Q: How does a small protein grip a surface where charged side chains sit right beside hydrophobic ones? That is the problem at this largely helical site on a bacterial carboxymuconolactone decarboxylase.

The target is: MSRYENYSGRIVPRSAPFPDDIQQALDAIMRGNPPLVLFTTLARDPRLFFKFFAAGLLDRGNLTIRQREIVIDRITAQCGAEYEWGVHVATFAEAARLSGEQIRSLTSGTPDDTCWTDSERLLIRLCDSLHADCDVPEQLWDQLATTFTPEAILELLMLAGNYRTVSYLVRSLRLPTEPGAASFADYSGDTAGCTA

The starting 87-residue minibinder is: SELDALIERIRNILSKVSGVTLELDFEGLKIKASRDGKKFEANVINENGKSHDITLKDESDDDDEDEIDELLESFLRVLRVTIQVLQ

The predicted pose of the binder on its target:
């Protein structure tokens, strides 16, 4: 059976049946729901599939779920990766305690928006600096080093890079958005030049 | 990493011993992992009571030691993903 007849993306994902290890990993990840197209696309190559998840940073580490989702949502929004951004907002915003105003700020706003604490503004500035320059200037570095442990900073950098990689995948492969994912249209409504 | 160390410990035991069940605590998860011949099983349960079972087995009649080693590696990859998801 081909789930993907008339599929609009650039690389047709692998269809069931999957190898046993891929199937059981998908069952663990999806908890009985149909697998995401990103995952079934990666399942074309089990080596890439398992490397993708082995490099994942959604496990317990040096960041809270809120800090992690701030970075993920900001980076994916900046990359225009609505597929990944929308899955993360729908899945994790409540657990991360992100308000609609905060999600809108991550999507189309700036770190100067008033809905953030000082440390959260540093995370957004970090994402913006990495996106613009692939680097962190000295003043921002000093603020990060004062606020976060070295281990947390390492994880922040790796997380931002990881979700830029995911953004390449979902955008370049033209993955169709998932049912129930959030959309940029629901959180874009503010003109960047009009609020201050 | 601590997850790498855990996976390596499980690999070392299950590659050598059949008929064993390991019970481990890892970062708030309770993990059971076992081998019975050509069958590898695990259960992972988190602090919230969410759990997932893993079963990989070779149903062929052939006893191929290289096939068993490949099955163990597949089992460990699934176990790693399961631990990551339930954290």
């Amino acid at each position: 059976m081909s789930r993907y007849e008339n599929y609009s993306g650039r690389i047709v994902p692998r269809s069931a049946p999957f190898p046993d290890d891929i199937q059981q990993a998908l069952d663990a990840i999806m908890r009985g729901n149909p697998p995401l197209v990103l995952f079934t696309t990666l399942a074309r190559d089990p080596r890439l599939f398992f490397k993708f998840f082995a490099a994942g940073l959604l496990d317990r580490g040096n960041l809270t779920i809120r800090q992690r989702e701030i970075v993920i949502d900001r980076i994916t929004a900046q990359c225009g990766a609505e597929y990944e951004w929308g899955v993360h907002v729908a899945t994790f915003a409540e657990a991360a305690r992100l308000s609609g105003e905060q999600i809108r700020s991550l999507t189309s706003g700036t770190p100067d928006d008033t809905c953030w604490t000082d440390s959260e503004r540093l995370l957004i500035r970090l994402c913006d600096s990495l996106h613009a320059d692939c680097d962190v200037p000295e003043q921002l570095w000093d603020q990060l080093a004062t606020t976060f442990t070295p281990e947390a900073i390492l994880e922040l950098l790796m997380l931002a890079g990881n979700y830029r990689t995911v953004s390449y995948l979902v955008r370049s492969l033209r993955l169709p958005t998932e049912p129930g994912a959030a959309s940029f249209a629901d959180y874009s409504g503010d003109t960047a030049g009009c609020t201050a | 990493s601590e997850l790498d160390a855990l996976i390596e410990r499980i690999r070392n035991i299950l590659s050598k011993v059949s008929g064993v069940t390991l019970e481990l605590d890892f970062e708030g998860l309770k993990i059971k992992a076992s081998r019975d011949g050509k069958k590898f099983e695990a259960n992972v349960i988190n602090e919230n009571g969410k759990s997932h079972d893993i079963t990989l087995k070779d149903e062929s009649d052939d006893d191929d030691e290289d096939e068993i080693d490949e099955l163990l590696e597949s089992f460990l990859r699934v176990l790693r993903v399961t631990i990551q998801v339930l954290q």

A: It has to cover nonpolar surface without stranding charges away from water or a partner. All structures and outcomes here are computed, not measured, so real binding may differ.

Q: What does p.Ile54Asn/p.Val85Met do to the starting binder?

A: Ile54, on strand 4, grazes target Gln24, and Val85, on helix 2, rests against target Ile29. Predicted affinity decreases sharply. No reliable bound arrangement emerges, and neither replacement can be singled out.

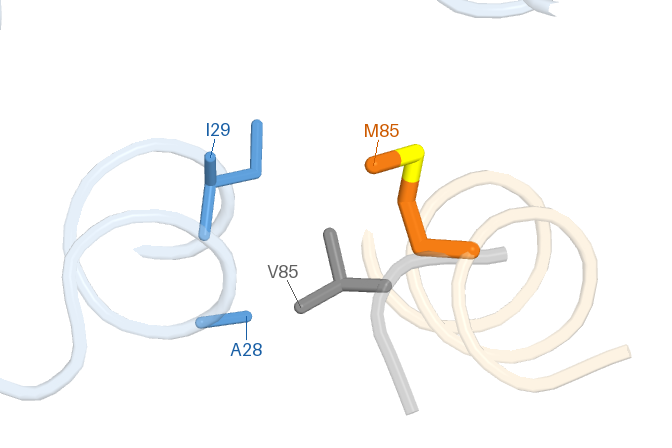
The p.Val85Met site is shown with the old side chain gray, the new one orange, and target Ala28 and Ile29 blue. In every panel, a dashed line is a polar contact in that particular model; the text goes by what most predictions agree on, which may be fewer bonds.

Q: And p.Asp53Glu/p.Val78Ala?

A: Asp53, on strand 4, only brushes target Gln24, while Val78, on helix 2, sits against target Asp21, Gln24 and Phe50. The design comes out far behind in the prediction, with no dependable placement. Alanine may leave a cavity, though the two effects are not separated.

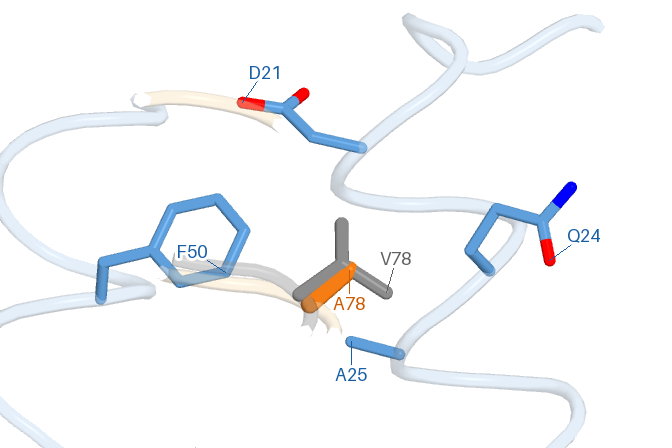
The p.Val78Ala site is shown with target Asp21, Gln24, Ala25 and Phe50.

Q: What about p.Ile54Ser alone?

A: Ile54 hardly reaches target Gln24. The predicted loss is large, and the docking becomes uncertain. The contacts do not explain this; perhaps the β-branched, hydrophobic isoleucine supports the binder's own strand.

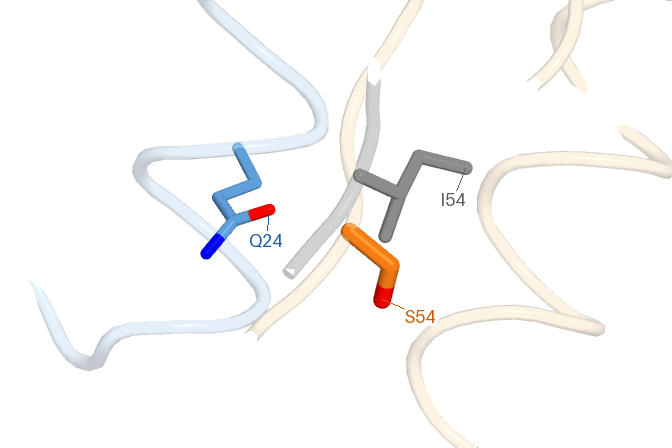
The p.Ile54Ser variant is laid onto the earlier design's pose beside target Gln24.

Q: How does p.Lys50Glu fare?

A: Lys50, on strand 4, lightly touches target Arg31. Predicted affinity increases, making this the running best. Glu50 lies against Arg31 and forms a salt bridge, so the likely benefit is turning repulsion into attraction.

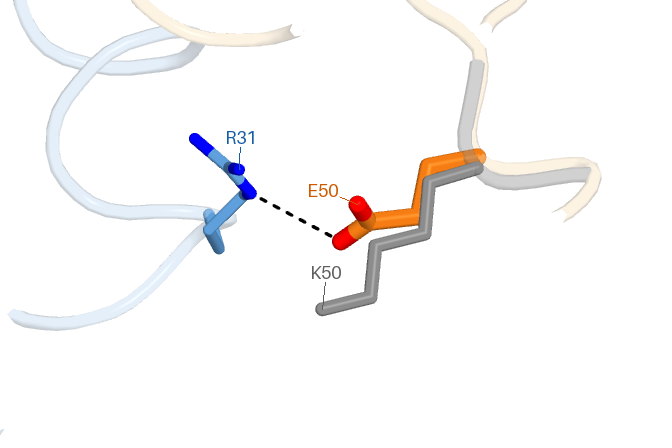
The p.Lys50Glu site is shown with target Arg31.

Q: What happens with p.Leu56Glu?

A: Leu56, on strand 4, leans on target Asp21. The replacement is expected to reduce affinity greatly. No convincing complex forms, plausibly because the new carboxylate repels the aspartate.

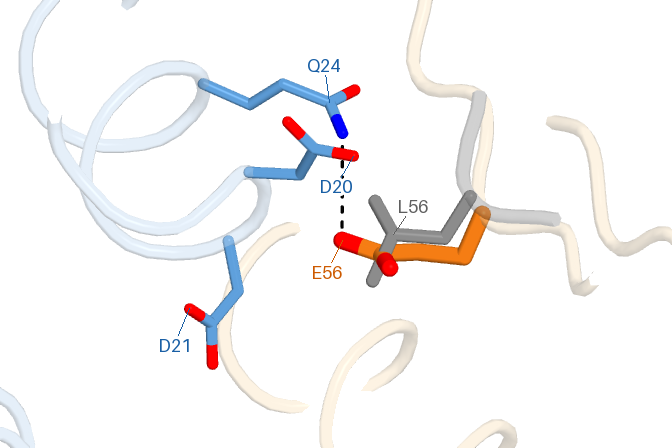
The p.Leu56Glu site is shown with target Asp20, Asp21 and Gln24.

Q: And p.Leu56Val?

A: Again the leucine starts against target Asp21. This design comes out behind in the prediction. Val56 only skims target Asp20 and Gln24; binder His52 and Ser74 lose hydrogen bonds, and binder Val78 leaves target Phe50. Valine seems too short to keep the region seated.

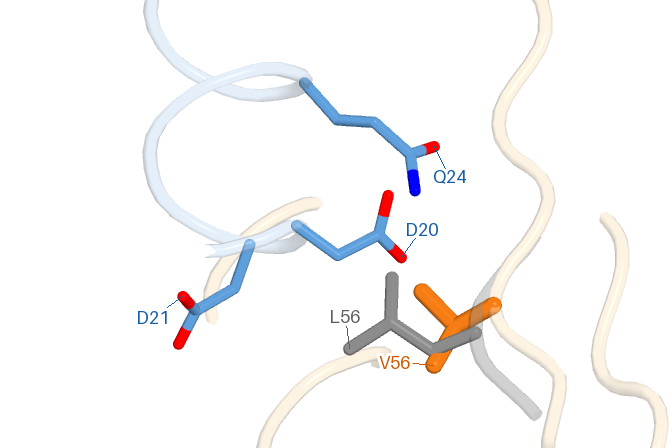
The p.Leu56Val site is shown with target Asp20, Asp21 and Gln24.

Q: What does p.Leu86Tyr do?

A: Leu86, on helix 2, just reaches target Arg31. There is a predicted gain, and Tyr86 joins Glu50 in the running best. The tyrosine lies against target Ala28 and Arg31, its broad ring probably covering surface that leucine misses.

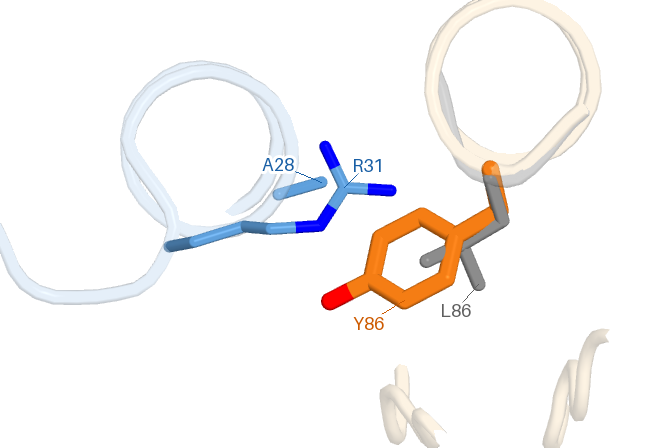
The p.Leu86Tyr site is shown with target Ala28 and Arg31.

Q: How about p.Glu47Gln/p.Leu56Trp?

A: Glu47, in a loop, forms a salt bridge with target Arg60, and Leu56 now contacts target Asp20 and Asp21. Predicted affinity decreases steeply. Gln47 has no lasting partner. Trp56 keeps both aspartates and adds target Gln24, but binder Ser74 loses its hydrogen bond to Asp21. Crowding by tryptophan is possible, though not isolated here.

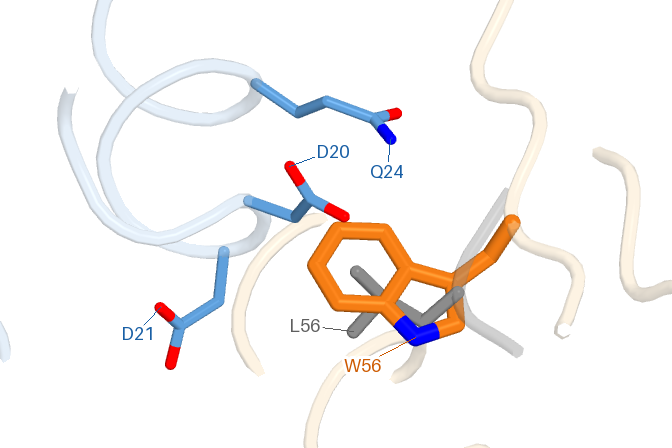
The p.Leu56Trp site is shown with target Asp20, Asp21 and Gln24.

Q: What of p.Val85Ile?

A: Val85 nestles against target Ala28 and Ile29, with a backbone hydrogen bond to target Arg31. The result is a predicted loss. Ile85 keeps that bond and Ile29 but loses Ala28, while binder Leu56 parts from target Asp20. The extra carbon may shift the helix.

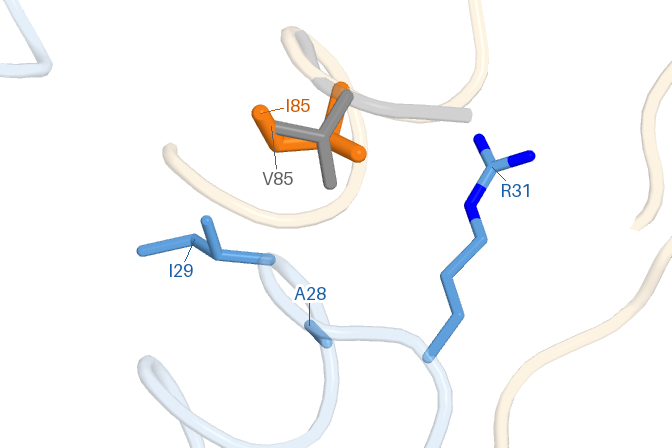
The p.Val85Ile site is shown with target Ala28, Ile29 and Arg31.

Q: And p.Glu47Asp?

A: Glu47 pairs with target Arg60. Predicted affinity is essentially unchanged, and the running best keeps glutamate. The shorter Asp47 makes no persistent target contact, so the bridge appears dispensable. That points to tryptophan as the likelier cause of the earlier paired loss.

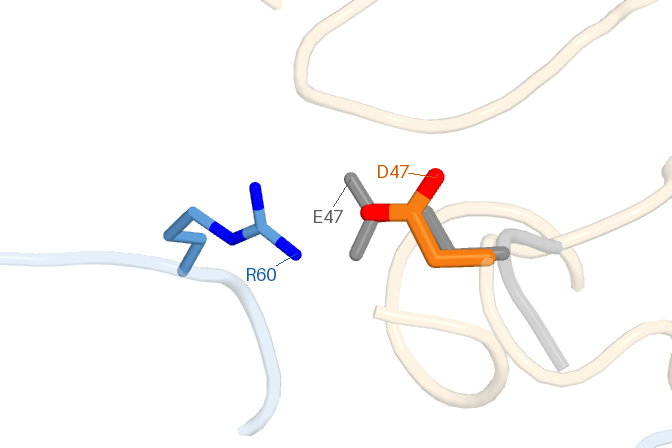
The p.Glu47Asp site is shown with target Arg60.

Q: What follows from p.Tyr86Glu?

A: Tyr86 covers target Ala28 and Arg31. The design falls far behind in the prediction. Glu86 gains a salt bridge to Arg31 but gives up the packing, suggesting that coverage matters more than charge here.

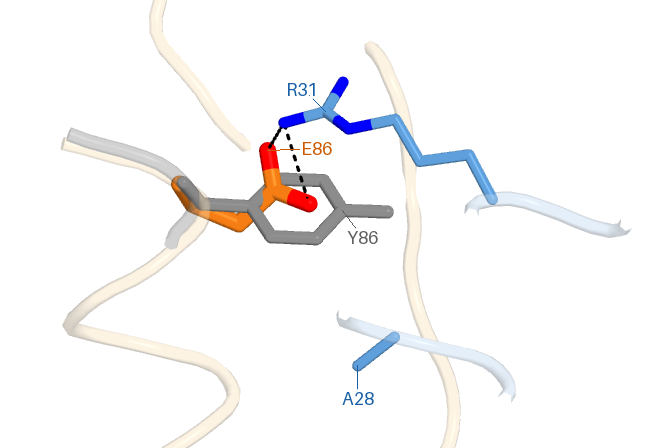
The p.Tyr86Glu site is shown with target Ala28 and Arg31.

Q: How does p.Arg77Tyr fare?

A: Arg77, on helix 2, forms a salt bridge with target Asp21 and lies against target Phe50. A large predicted loss follows. Tyr77 retains only Phe50; presumably a rigid, neutral ring cannot serve both neighbours as the flexible, charged arginine does.

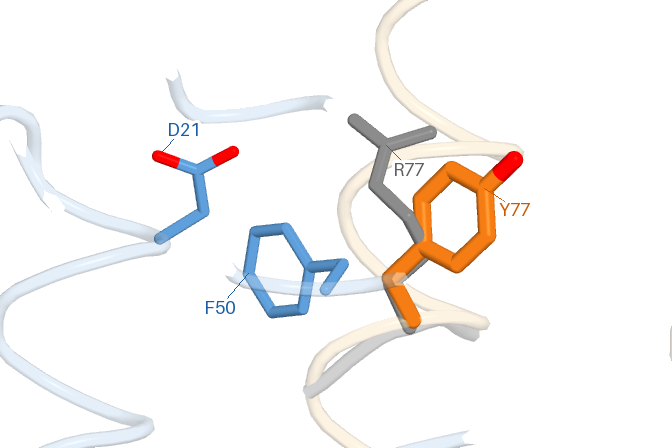
The p.Arg77Tyr site is shown with target Asp21 and Phe50.

Q: What about p.Ile54Ser/p.Leu56His?

A: Ile54 brushes target Gln24, and Leu56 rests on target Asp20 and Asp21. The pair is expected to reduce affinity greatly. Ser54 still grazes Gln24, His56 moves from the aspartates to Gln24, and binder Ser74 loses its hold on Asp21. Either replacement could contribute, since serine alone already gives a large predicted loss.

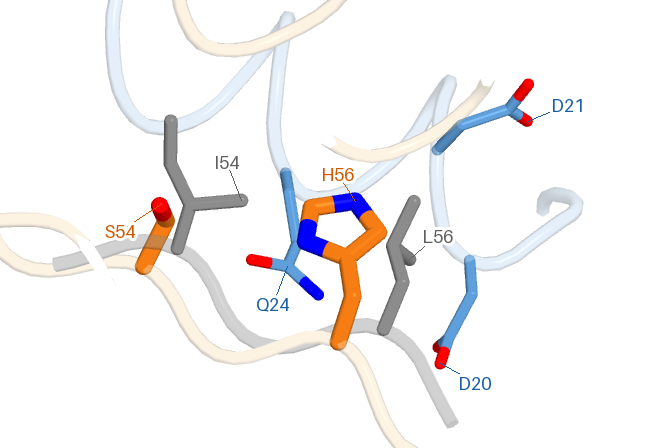
The p.Ile54Ser/p.Leu56His sites are shown with target Asp20, Asp21 and Gln24.

Q: And p.Glu27Gln/p.His52Phe?

A: Binder Glu27, in a loop, has a backbone hydrogen bond to target Arg60. His52, on strand 4, hydrogen-bonds to the backbone of target Gln24 and contacts target Asp27 and Ala28. The design comes out ahead in the prediction, and both replacements enter the running best.

Gln27 keeps its bond and also lies against Arg60, whose bridge to binder Glu47 disappears. Phe52 gives up the hydrogen bond but spreads over Gln24, Asp27 and Ala28. Better packing at either position could explain the gain.

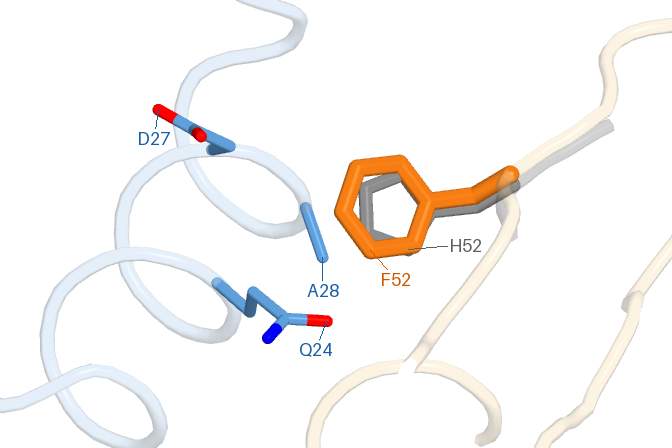
The p.His52Phe site is shown with target Gln24, Asp27 and Ala28.

Q: What does p.Tyr86Leu do in this setting?

A: Tyr86 still rests on target Ala28 and Arg31. Predicted affinity decreases. The restored leucine scarcely meets Arg31, supporting the idea that the ring's reach matters.

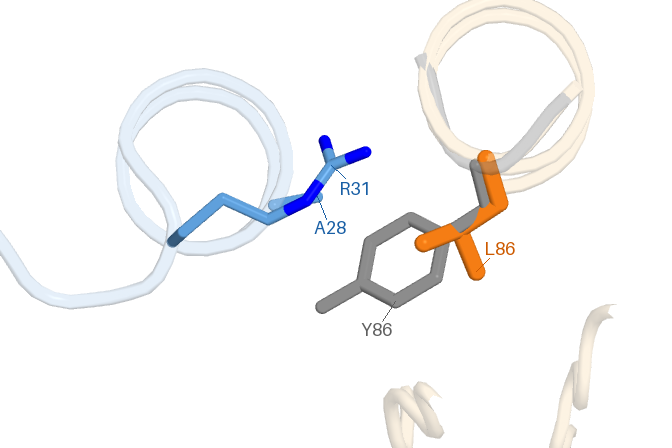
The p.Tyr86Leu site is shown with target Ala28 and Arg31.

Q: How about p.Phe52Lys/p.Arg77Leu?

A: Phe52 spans target Gln24, Asp27 and Ala28, while Arg77 engages target Asp21 and Phe50. This is expected to reduce affinity. Lys52 keeps only Ala28, and Leu77 only Phe50. Reduced coverage and the missing salt bridge may both contribute.

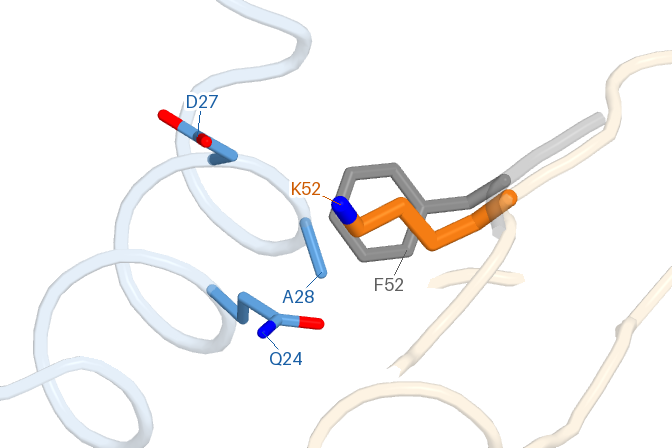
The p.Phe52Lys site is shown with target Gln24, Asp27 and Ala28.

Q: What happens with p.Val78Trp?

A: Val78 sits among target Asp21, Gln24 and Phe50. Predicted affinity decreases sharply, and the binder has no trustworthy placement. The indole is probably too large for this space.

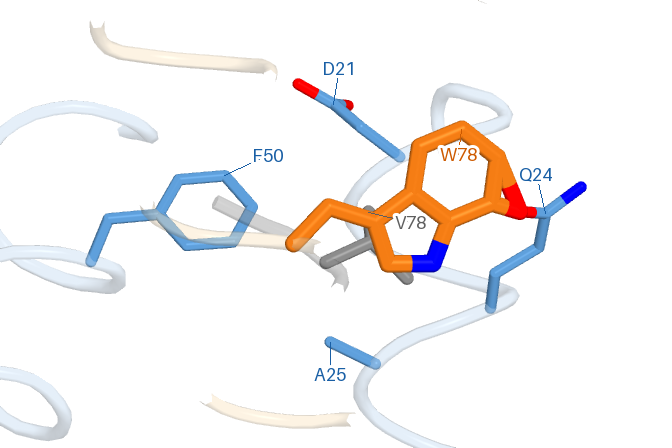
The p.Val78Trp site is shown with target Asp21, Gln24, Ala25 and Phe50.

Q: And p.Phe52Leu/p.Arg77Tyr?

A: Phe52 covers target Gln24, Asp27 and Ala28, and Arg77 contacts target Asp21 and Phe50. The design lands far behind in the prediction. Leu52 holds only Ala28, and Tyr77 only Phe50. That tyrosine brings a large predicted loss by itself, so leucine's share is unclear.

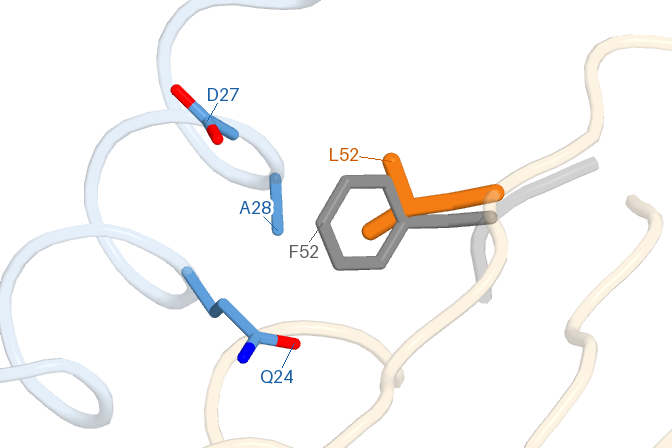
The p.Phe52Leu site is shown with target Gln24, Asp27 and Ala28.

Q: Which design is best overall?

A: The one carrying p.Glu27Gln/p.Lys50Glu/p.His52Phe/p.Leu86Tyr, which comes out far ahead of the start in the prediction and has a confidently modelled interface.

Its sequence is: SELDALIERIRNILSKVSGVTLELDFQGLKIKASRDGKKFEANVINENGESFDITLKDESDDDDEDEIDELLESFLRVLRVTIQVYQ

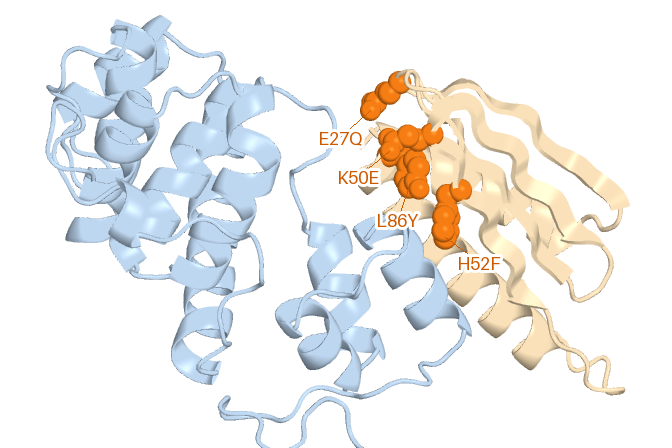
The whole complex shows the target pale blue, the binder pale orange, and side chains that differ from the start as orange spheres.

Q: What does this target want from a binder?

A: Around target Arg31, the predictions favor an acid at binder position 50 and an aromatic ring at 86. Around target Asp21, they favor binder Leu56, a hydrogen bond from Ser74 and the positive charge of Arg77. Compact valines at binder positions 78, 81 and 85 meet the hydrophobic patch of target Ile29 and Phe50, although 81 is untested. Binder Phe52 and Gln27 are favored as a pair, and Ile54 appears worth keeping despite its slight contact.

The predictions disfavor extra bulk at binder positions 78 and 85, a polar residue at 54, a shorter or acidic one at 56, and tyrosine at 77. They also value salt bridges by location: the one from binder Glu47 seems expendable, and one from position 86 does not make up for losing the ring.